Nanobody design against a Flavobacterium tRNA_anti-like protein

The target is a tRNA_anti-like protein from Flavobacterium, or possibly one domain of it.

Target sequence: MKKSFKIGLIGLLLVAVAGYFGYRYVYHSERRDVQKEAAAFTLKALDLHQAFVANTEKANATYLEKATEVSGTVTATEGNQLILDEKVVCISQTPLTTKVGAKVTVKGRVIGYDDFLDEIKMDQCTLIP

Starting nanobody: EVQLVESGGGVVQPGRSLRLSCAASGFTLSYFATHWVRQAPGKGLEWIGNIYRNGKTNYNPSLKSLVTISRDDSTNTLYLQMNSLRAEDTAIYYCARDSYFSGYGYGPPGAGYWGKGTLVTVSS

The predicted pose of the binder on its target:
């Protein structure tokens, strides 16, 4: 076989191996139960947002992937999602029963900051009594 | 029930402008990213652009100079302004809503909510 064909086959194998480990990592992450974890942080939605705006790199290092309790006012809600203070978007695996204007605390995982929309995103969220 | 109803389509001469409307019911339009998408005869779907919850817009680069998306929150209506229409703009035009408040990515929403479309025919 030509040397370039062998290099191409090795490259394809490396992509397949990377894909397998990427798949396994995602699968392992799905076993994490954020609701059973003690919250690493408890803070207001606007304070969380301000932390990301002030220094996104530092805020990522502090909050990303952390179980976090976030309090604020519901500014939008539909089914399995709600927004706190126009700045923190919370997505749940189950319906989030609340109403616009309610003051609530949400526990979930911080998954990132979207600088285009200026929003913090959280998943695996539940309402805390 | 979530519904989207497009209107304003019809036969229009090349070079003219046309404004399409999308009346939303069953949800508050301004809480979601909403899109315009078109399908020319015998072609696939072509994403025109969207307007996000915060009012910012994003457009297909090939169409950016020809179209404008806007929203009227008081009437819960999405608009598509099209200028300098050409025969190649003949298509069924759809409005669509993302499933989540903050739509991700570029291009049309997948399994979101879609209207039935309105036909625009550009013909001399």
């Amino acid at each position: 076989m030509k040397k370039s064909f062998k290099i191409g086959l090795i490259g394809l194998l490396l992509v397949a191996v990377a894909g397998y480990f990427g798949y396994r990592y995602v699968y392992h992450s799905e076993r994490r139960d954020v609701q059973k974890e003690a919250a690493a942080f408890t803070l207001k939605a606007l304070d969380l947002h301000q932390a990301f705006v002030a220094n996104t790199e530092k805020a990522n290092a502090t909050y990303l992937e952390k179980a976090t309790e976030v309090s604020g006012t519901v500014t939008a809600t539909e089914g399995n999602q709600l927004i706190l203070d126009e700045k923190v978007v919370c997505i749940s695996q189950t319906p989030l029963t609340t109403k616009v204007g309610a003051k609530v605390t949400v526990k979930g995982r911080v998954i990132g900051y979207d600088d285009f929309l200026d929003e913090i995103k959280m998943d695996q969220c539940t309402l805390i009594p | 029930e979530v519904q989207l109803v497009e209107s304003g389509g019809g036969v229009v001469q090349p070079g003219r402008s046309l404004r399409l409307s999308c009346a939303a019911s069953g949800f508050t339009l301004s809480y979601f990213a909403t899109h315009w998408v078109r399908q020319a005869p015998g072609k696939g779907l072509e994403w025109i652009g969207n307007i996000y919850r915060n009012g910012k817009t994003n457009y297909n680069p090939s169409l950016k100079s020809l179209v404008t998306i806007s929203r009227d929150d008081s009437t819960n209506t999405l608009y598509l302004q099209m200028n300098s229409l050409r025969a190649e703009d003949t298509a069924i035009y759809y409005c669509a809503r993302d499933s989540y408040f903050s739509g991700y990515g570029y291009g049309p929403p997948g399994a979101g909510y879609w209207g039935k479309g309105t036909l625009v025919t550009v013909s001399s």

The site spans several strands and their neighbouring loops. Here the target offers a strand surface around Ala76, Gln81 and Ile83, the acidic Glu78, Glu86 and Glu119, and a hydrophobic loop pair, Phe116 and Leu117. Numbering is sequential along each chain and follows no antibody scheme.

All structures and outcomes here are computed predictions, judged at the interface, and none is measured. Each trial makes swaps in the parent sequence, the best nanobody so far, which stays the same unless a variant scores above it.

1. Y52V + K56I changes two CDR2 residues. Tyr52 rests against target Phe116 and Leu117, while Lys56 lies along Phe116 and hydrogen-bonds to its backbone. The variant scores below the parent sequence and cannot be placed reliably on the target. The shorter side chains may not reach this loop, and isoleucine's cannot donate a hydrogen bond.

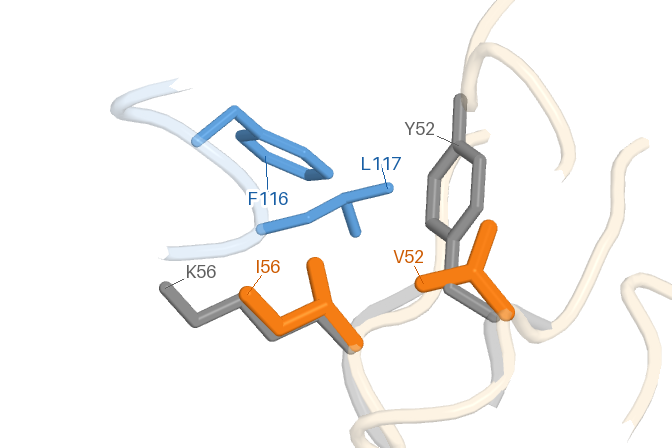
Y52V + K56I laid onto the earlier pose, with old side chains gray, new ones orange, and target Phe116 and Leu117 blue. In every panel, a dashed line is a polar contact in that particular model; only those that persist from model to model count as bonds in the text.

2. F32H + F101W replaces Phe32 in CDR1, which touches target Glu78, and Phe101 in CDR3, which covers target Ala76 to Glu78 and Gln81 to Ile83 and hydrogen-bonds through its backbone to Gln81. Predicted affinity decreases sharply. No dependable pose emerges. Tryptophan may be too bulky for this patch, or histidine too polar at position 32.

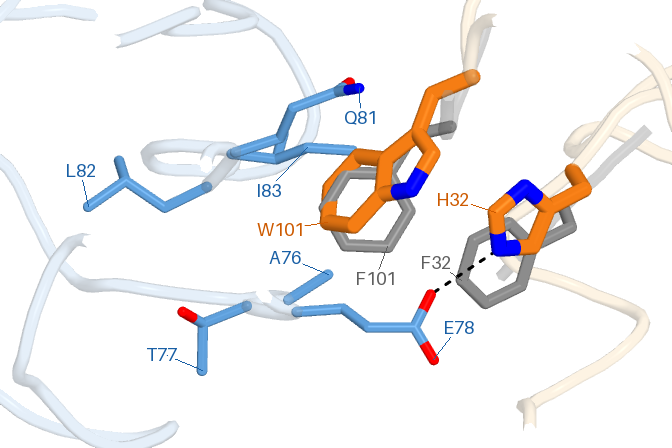
F32H + F101W with target Ala76 to Glu78 and Gln81 to Ile83.

3. F101S + S102E alters the same strand-covering Phe101, along with Ser102, which hydrogen-bonds to target Glu119. The variant is predicted to bind far more weakly, and its placement is uncertain. Serine offers little nonpolar surface, and a glutamate beside Glu119 probably brings repulsion.

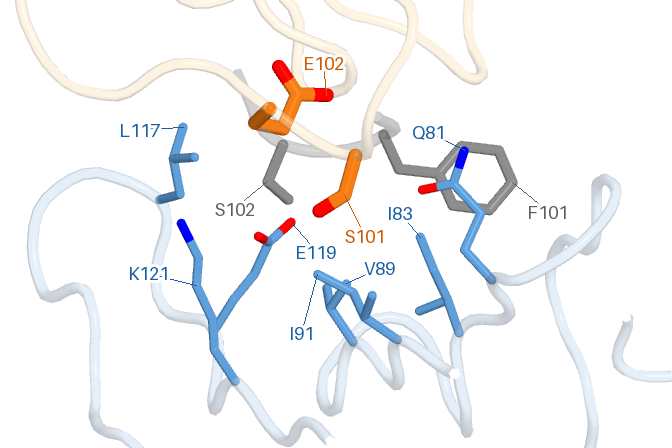
F101S + S102E laid onto the earlier pose, near target Gln81, Ile83 and Glu119.

4. Y100T swaps the CDR3 tyrosine that lies against target Gln81 and Ile91. Predicted affinity decreases, and the model settles on no clear pose. Threonine is probably too short to fill the ring's place, or its branching may disturb the loop.

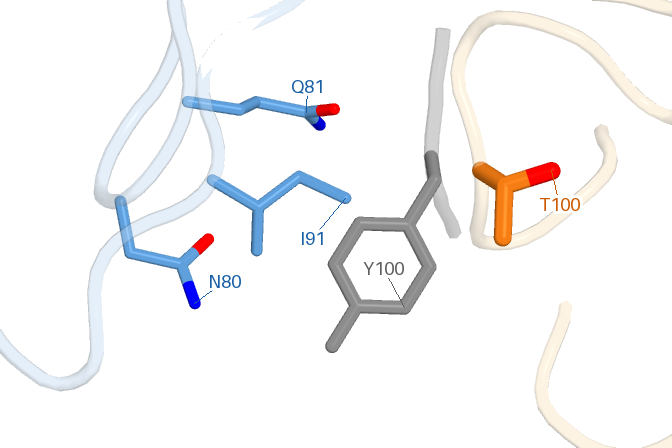
Y100T laid onto the earlier pose, near target Asn80, Gln81 and Ile91.

5. Y31F + R97K + S102M involves three contacts: Tyr31 against target Ala76, the Arg97 salt bridge to Glu78, and the Ser102 hydrogen bond to Glu119. The variant scores far below the parent sequence, with no trustworthy pose. Methionine cannot replace serine's hydroxyl bond, a plausible cost, though the other swaps may contribute.

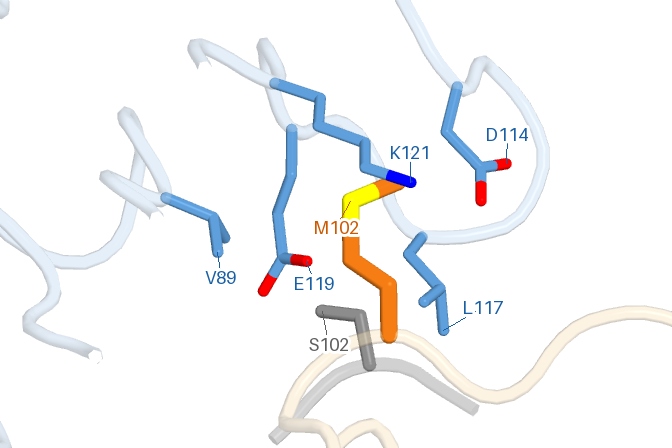
S102M with target Val89, Leu117, Glu119 and Lys121.

6. N58R changes a CDR2 asparagine that has no consistent contact with the target. Predicted affinity increases, and the variant becomes the parent sequence. Arg58 now lies against target Phe116, joining the nanobody's Tyr52 and Lys56. Its length probably closes the gap, and its flat, positive guanidinium group suits an aromatic ring.

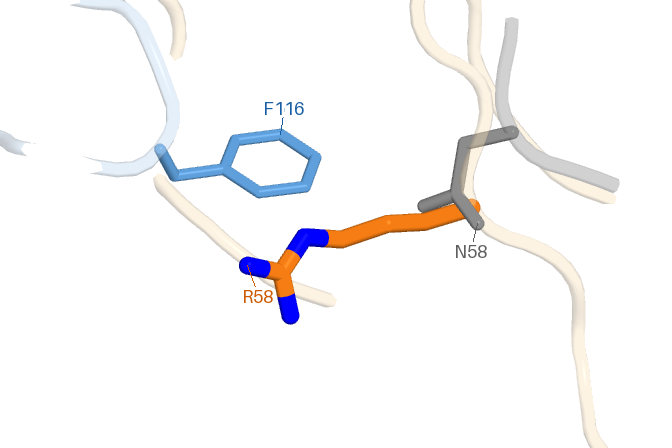
N58R with target Phe116.

7. P109G swaps a CDR3 proline that makes no lasting target contact. The variant scores about level with the parent sequence, so Pro109 stays. Glycine finds no partner either, and the result suggests that backbone rigidity matters little here.

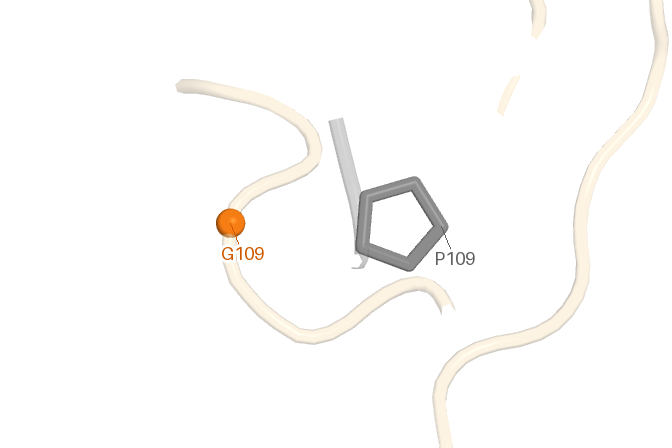
P109G, with no target residue near enough to draw.

8. F32V + R53G + S99I reaches into all three CDRs. Phe32 touches target Glu78, Arg53 lies on Ile83 and forms salt bridges with Glu86 and Glu119, and the Ser99 backbone bonds to Gln81. Predicted affinity decreases steeply, leaving no reliable pose. Removing the positive charge between two glutamates is a likely cause, although the trial does not isolate it.

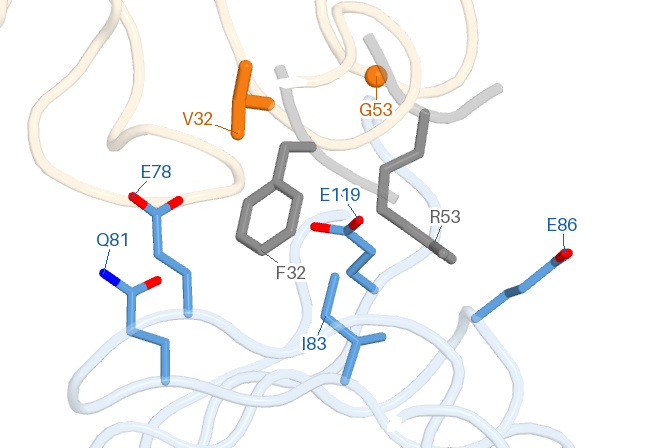
F32V + R53G with target Glu78, Ile83, Glu86 and Glu119.

9. R53K + R97D replaces Arg53, the partner of target Ile83, Glu86 and Glu119, and Arg97, which only grazes Glu78 in this parent. The variant is predicted to bind much more weakly, and its contacts cannot be assigned. Aspartate probably repels Glu78, while lysine keeps arginine's charge but may bridge two carboxylates less well.

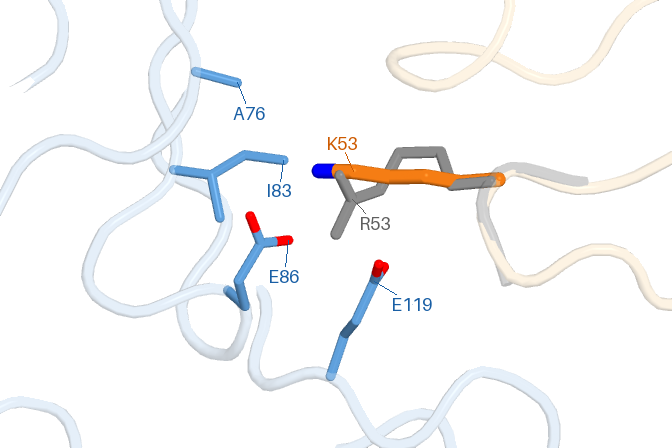
R53K laid onto the earlier pose, near target Ile83, Glu86 and Glu119.

10. Y31R + F101L + Y106E changes Tyr31, which touches target Ala76, Phe101 on the strand patch, and Tyr106, which has no regular partner. The variant scores above the parent sequence, and all three swaps carry forward. The pose shifts, and Leu101 keeps the phenylalanine's contacts except target Leu82, while Arg31 and Glu106 make no stable contact. Leucine may fit the patch more comfortably, but the contacts do not clearly explain the gain.

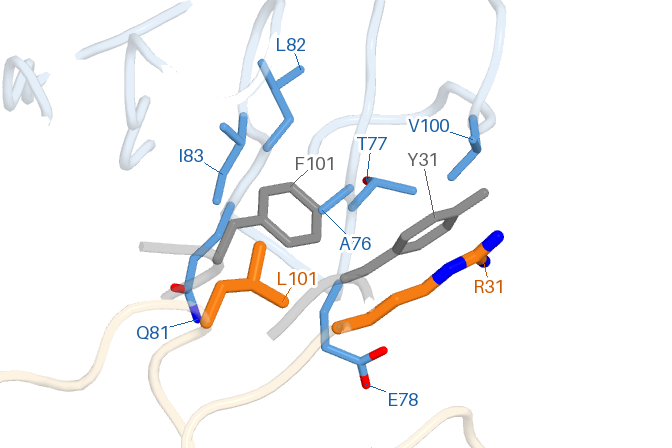
Y31R + F101L with target Ala76 to Glu78, Gln81 to Ile83, and Val100.

11. F32L + R58N alters Phe32, against target Glu78, and Arg58, against target Phe116. Predicted affinity decreases greatly, and no convincing pose is found. Restoring asparagine presumably gives up the gain from trial 6. Since the starting design holds a pose with Asn58, losing the ring at position 32 may also matter.

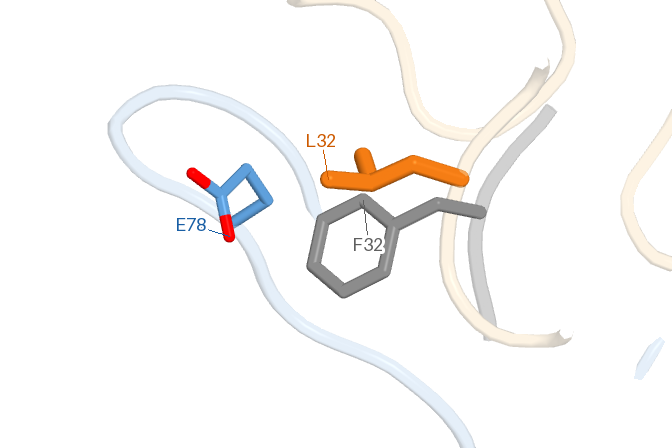
F32L with target Glu78.

12. R58A + L101F swaps Arg58, on target Phe116, and Leu101, on the strand patch. The variant scores far below the parent sequence. In a shifted pose, Ala58 loses the Phe116 contact, while Phe101 touches the same residues as leucine. The missing arginine is the more visible explanation, though the larger ring could also affect how the nanobody sits.

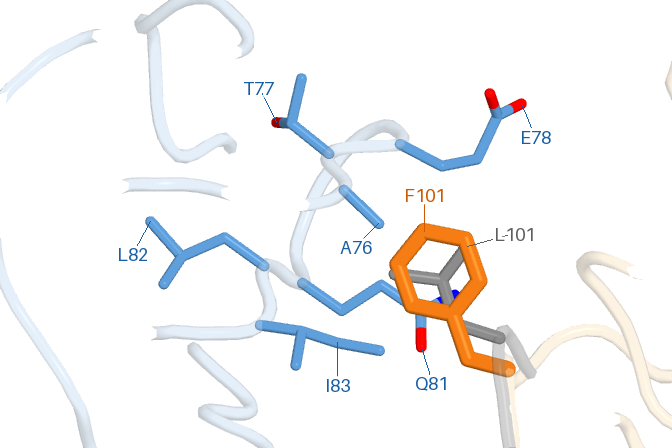
L101F with target Ala76 to Glu78 and Gln81 to Ile83.

13. F32K + Y104L replaces Phe32, beside target Glu78, and Tyr104, which touches target Lys121 in the starting design but has no steady partner now. The variant is predicted to bind far more weakly. Lys32 forms a salt bridge with Glu78 and Leu104 gains no lasting contact, while the pose moves and the nanobody's Arg53 comes off target Ile83. The new charge pair apparently fails to repay the disturbed packing.

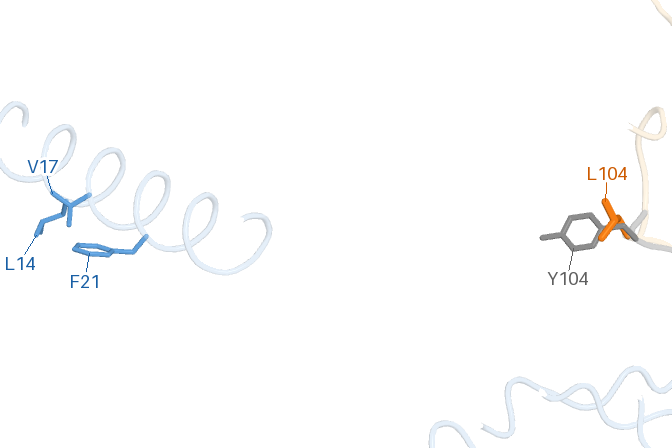
Y104L with target Leu14, Val17 and Phe21.

14. A33T + Y104S changes Ala33 in CDR1 and Tyr104 in CDR3, neither of which consistently touches the target. Predicted affinity increases, and both swaps enter the parent sequence. Neither new residue makes a steady contact, but the nanobody's Arg31 now rests against target Val100. A small adjustment of the loops may be responsible, and neither swap can be credited alone.

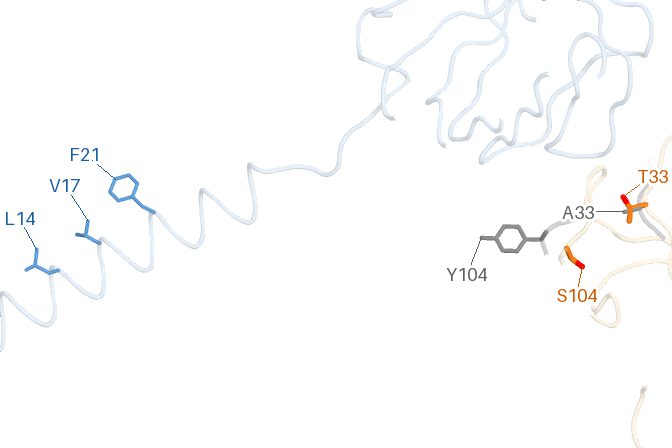
A33T + Y104S with target Leu14, Val17 and Phe21.

15. Y100R swaps the nanobody's Tyr100, which by now only brushes target Gln81. The variant scores far below the parent sequence. Arg100 is just as marginal against Gln81, and the nanobody's Ser102 gains a contact with target Val89, so the contacts do not explain the loss. Taken with trial 4, this suggests the tyrosine may help shape CDR3.

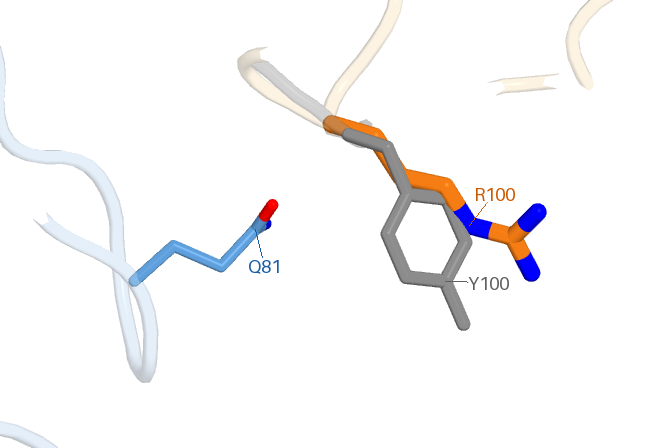
Y100R with target Gln81.

16. R97K + S99N alters Arg97, salt-bridged to target Glu78, and Ser99, whose backbone bonds to target Gln81. The variant is predicted to bind more weakly. Both interactions survive, but the nanobody's Arg31 loses its contact with target Val100. The new side chains may preserve the local chemistry while subtly moving neighbouring loops.

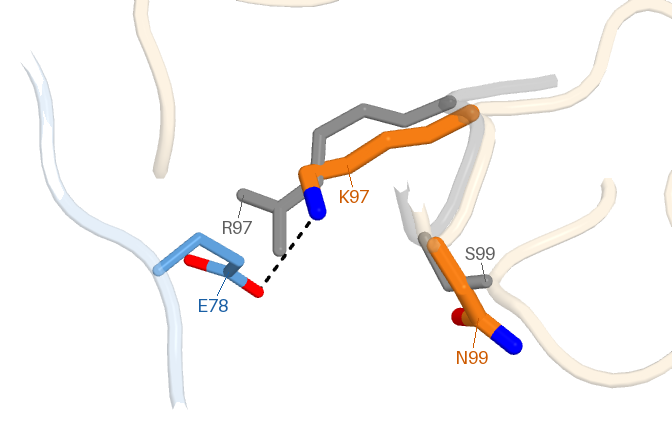
R97K + S99N with target Glu78.

17. R97N + L101V changes Arg97, paired with target Glu78, and Leu101, which covers target Ala76 to Glu78, Gln81 and Ile83. Predicted affinity decreases by a wide margin, and the pose is unresolved. Neutral asparagine cannot form the salt bridge, and valine may be too short to span the patch. Either could account for the drop.

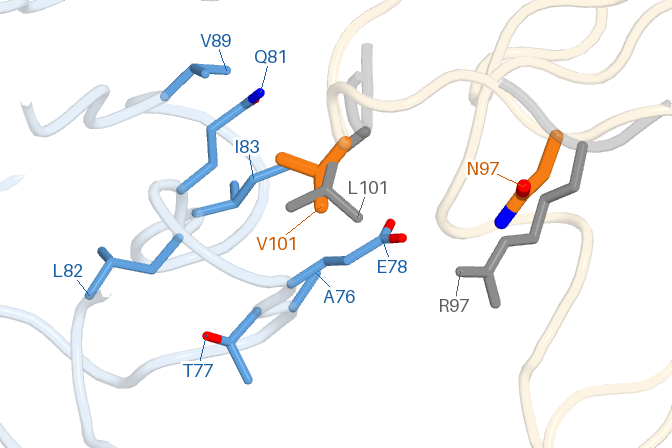
R97N + L101V with target Ala76 to Glu78, Gln81 to Ile83, and Val89.

The best design comes from trial 14 and carries Y31R + A33T + N58R + F101L + Y104S + Y106E. It scores far above the starting nanobody, and its interface is predicted with confidence.

Final sequence: EVQLVESGGGVVQPGRSLRLSCAASGFTLSRFTTHWVRQAPGKGLEWIGNIYRNGKTRYNPSLKSLVTISRDDSTNTLYLQMNSLRAEDTAIYYCARDSYLSGSGEGPPGAGYWGKGTLVTVSS

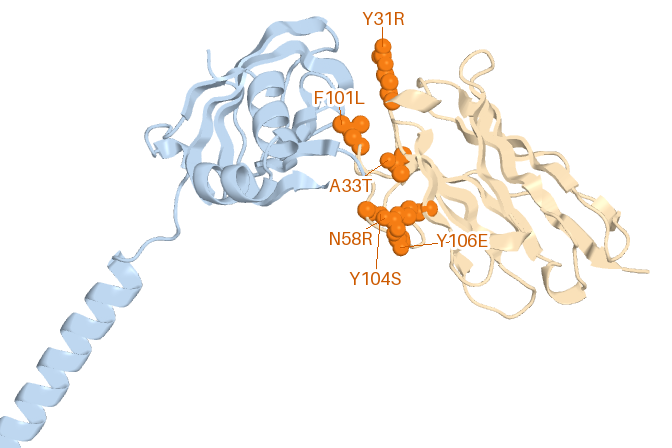
The final complex, with the target pale blue, the nanobody pale orange, and side chains that differ from the start as orange spheres.

The predictions favor a binder that covers both the strand patch and the hydrophobic loop. On the strands, position 101 suits a sizeable nonpolar side chain: leucine in the best design, with phenylalanine also workable. The backbones of binder residues 99 and 101 hydrogen-bond to target Gln81. At the loop, binder Tyr52, Lys56 and Arg58 gather around target Phe116, and the long arginine at 58 is the only gain shown by a single swap.

The target's acidic residues call for positive charges and hydrogen-bond donors: binder Arg53 for Glu86 and Glu119, Arg97 for Glu78, and Ser102 for Glu119. The predictions also favor keeping the binder's aromatic Phe32 and Tyr100 despite their modest contacts, while Arg31 adds a contact with target Val100.

They disfavor acidic residues at binder positions 97 and 102, shortened CDR2 contact residues, threonine or arginine at 100, and serine, valine or tryptophan at 101. Even lysine in place of arginine at 53 or 97 appears only in lower-scoring variants. Apart from those at position 100, these cautions rest on combined swaps, so each individual penalty remains an inference.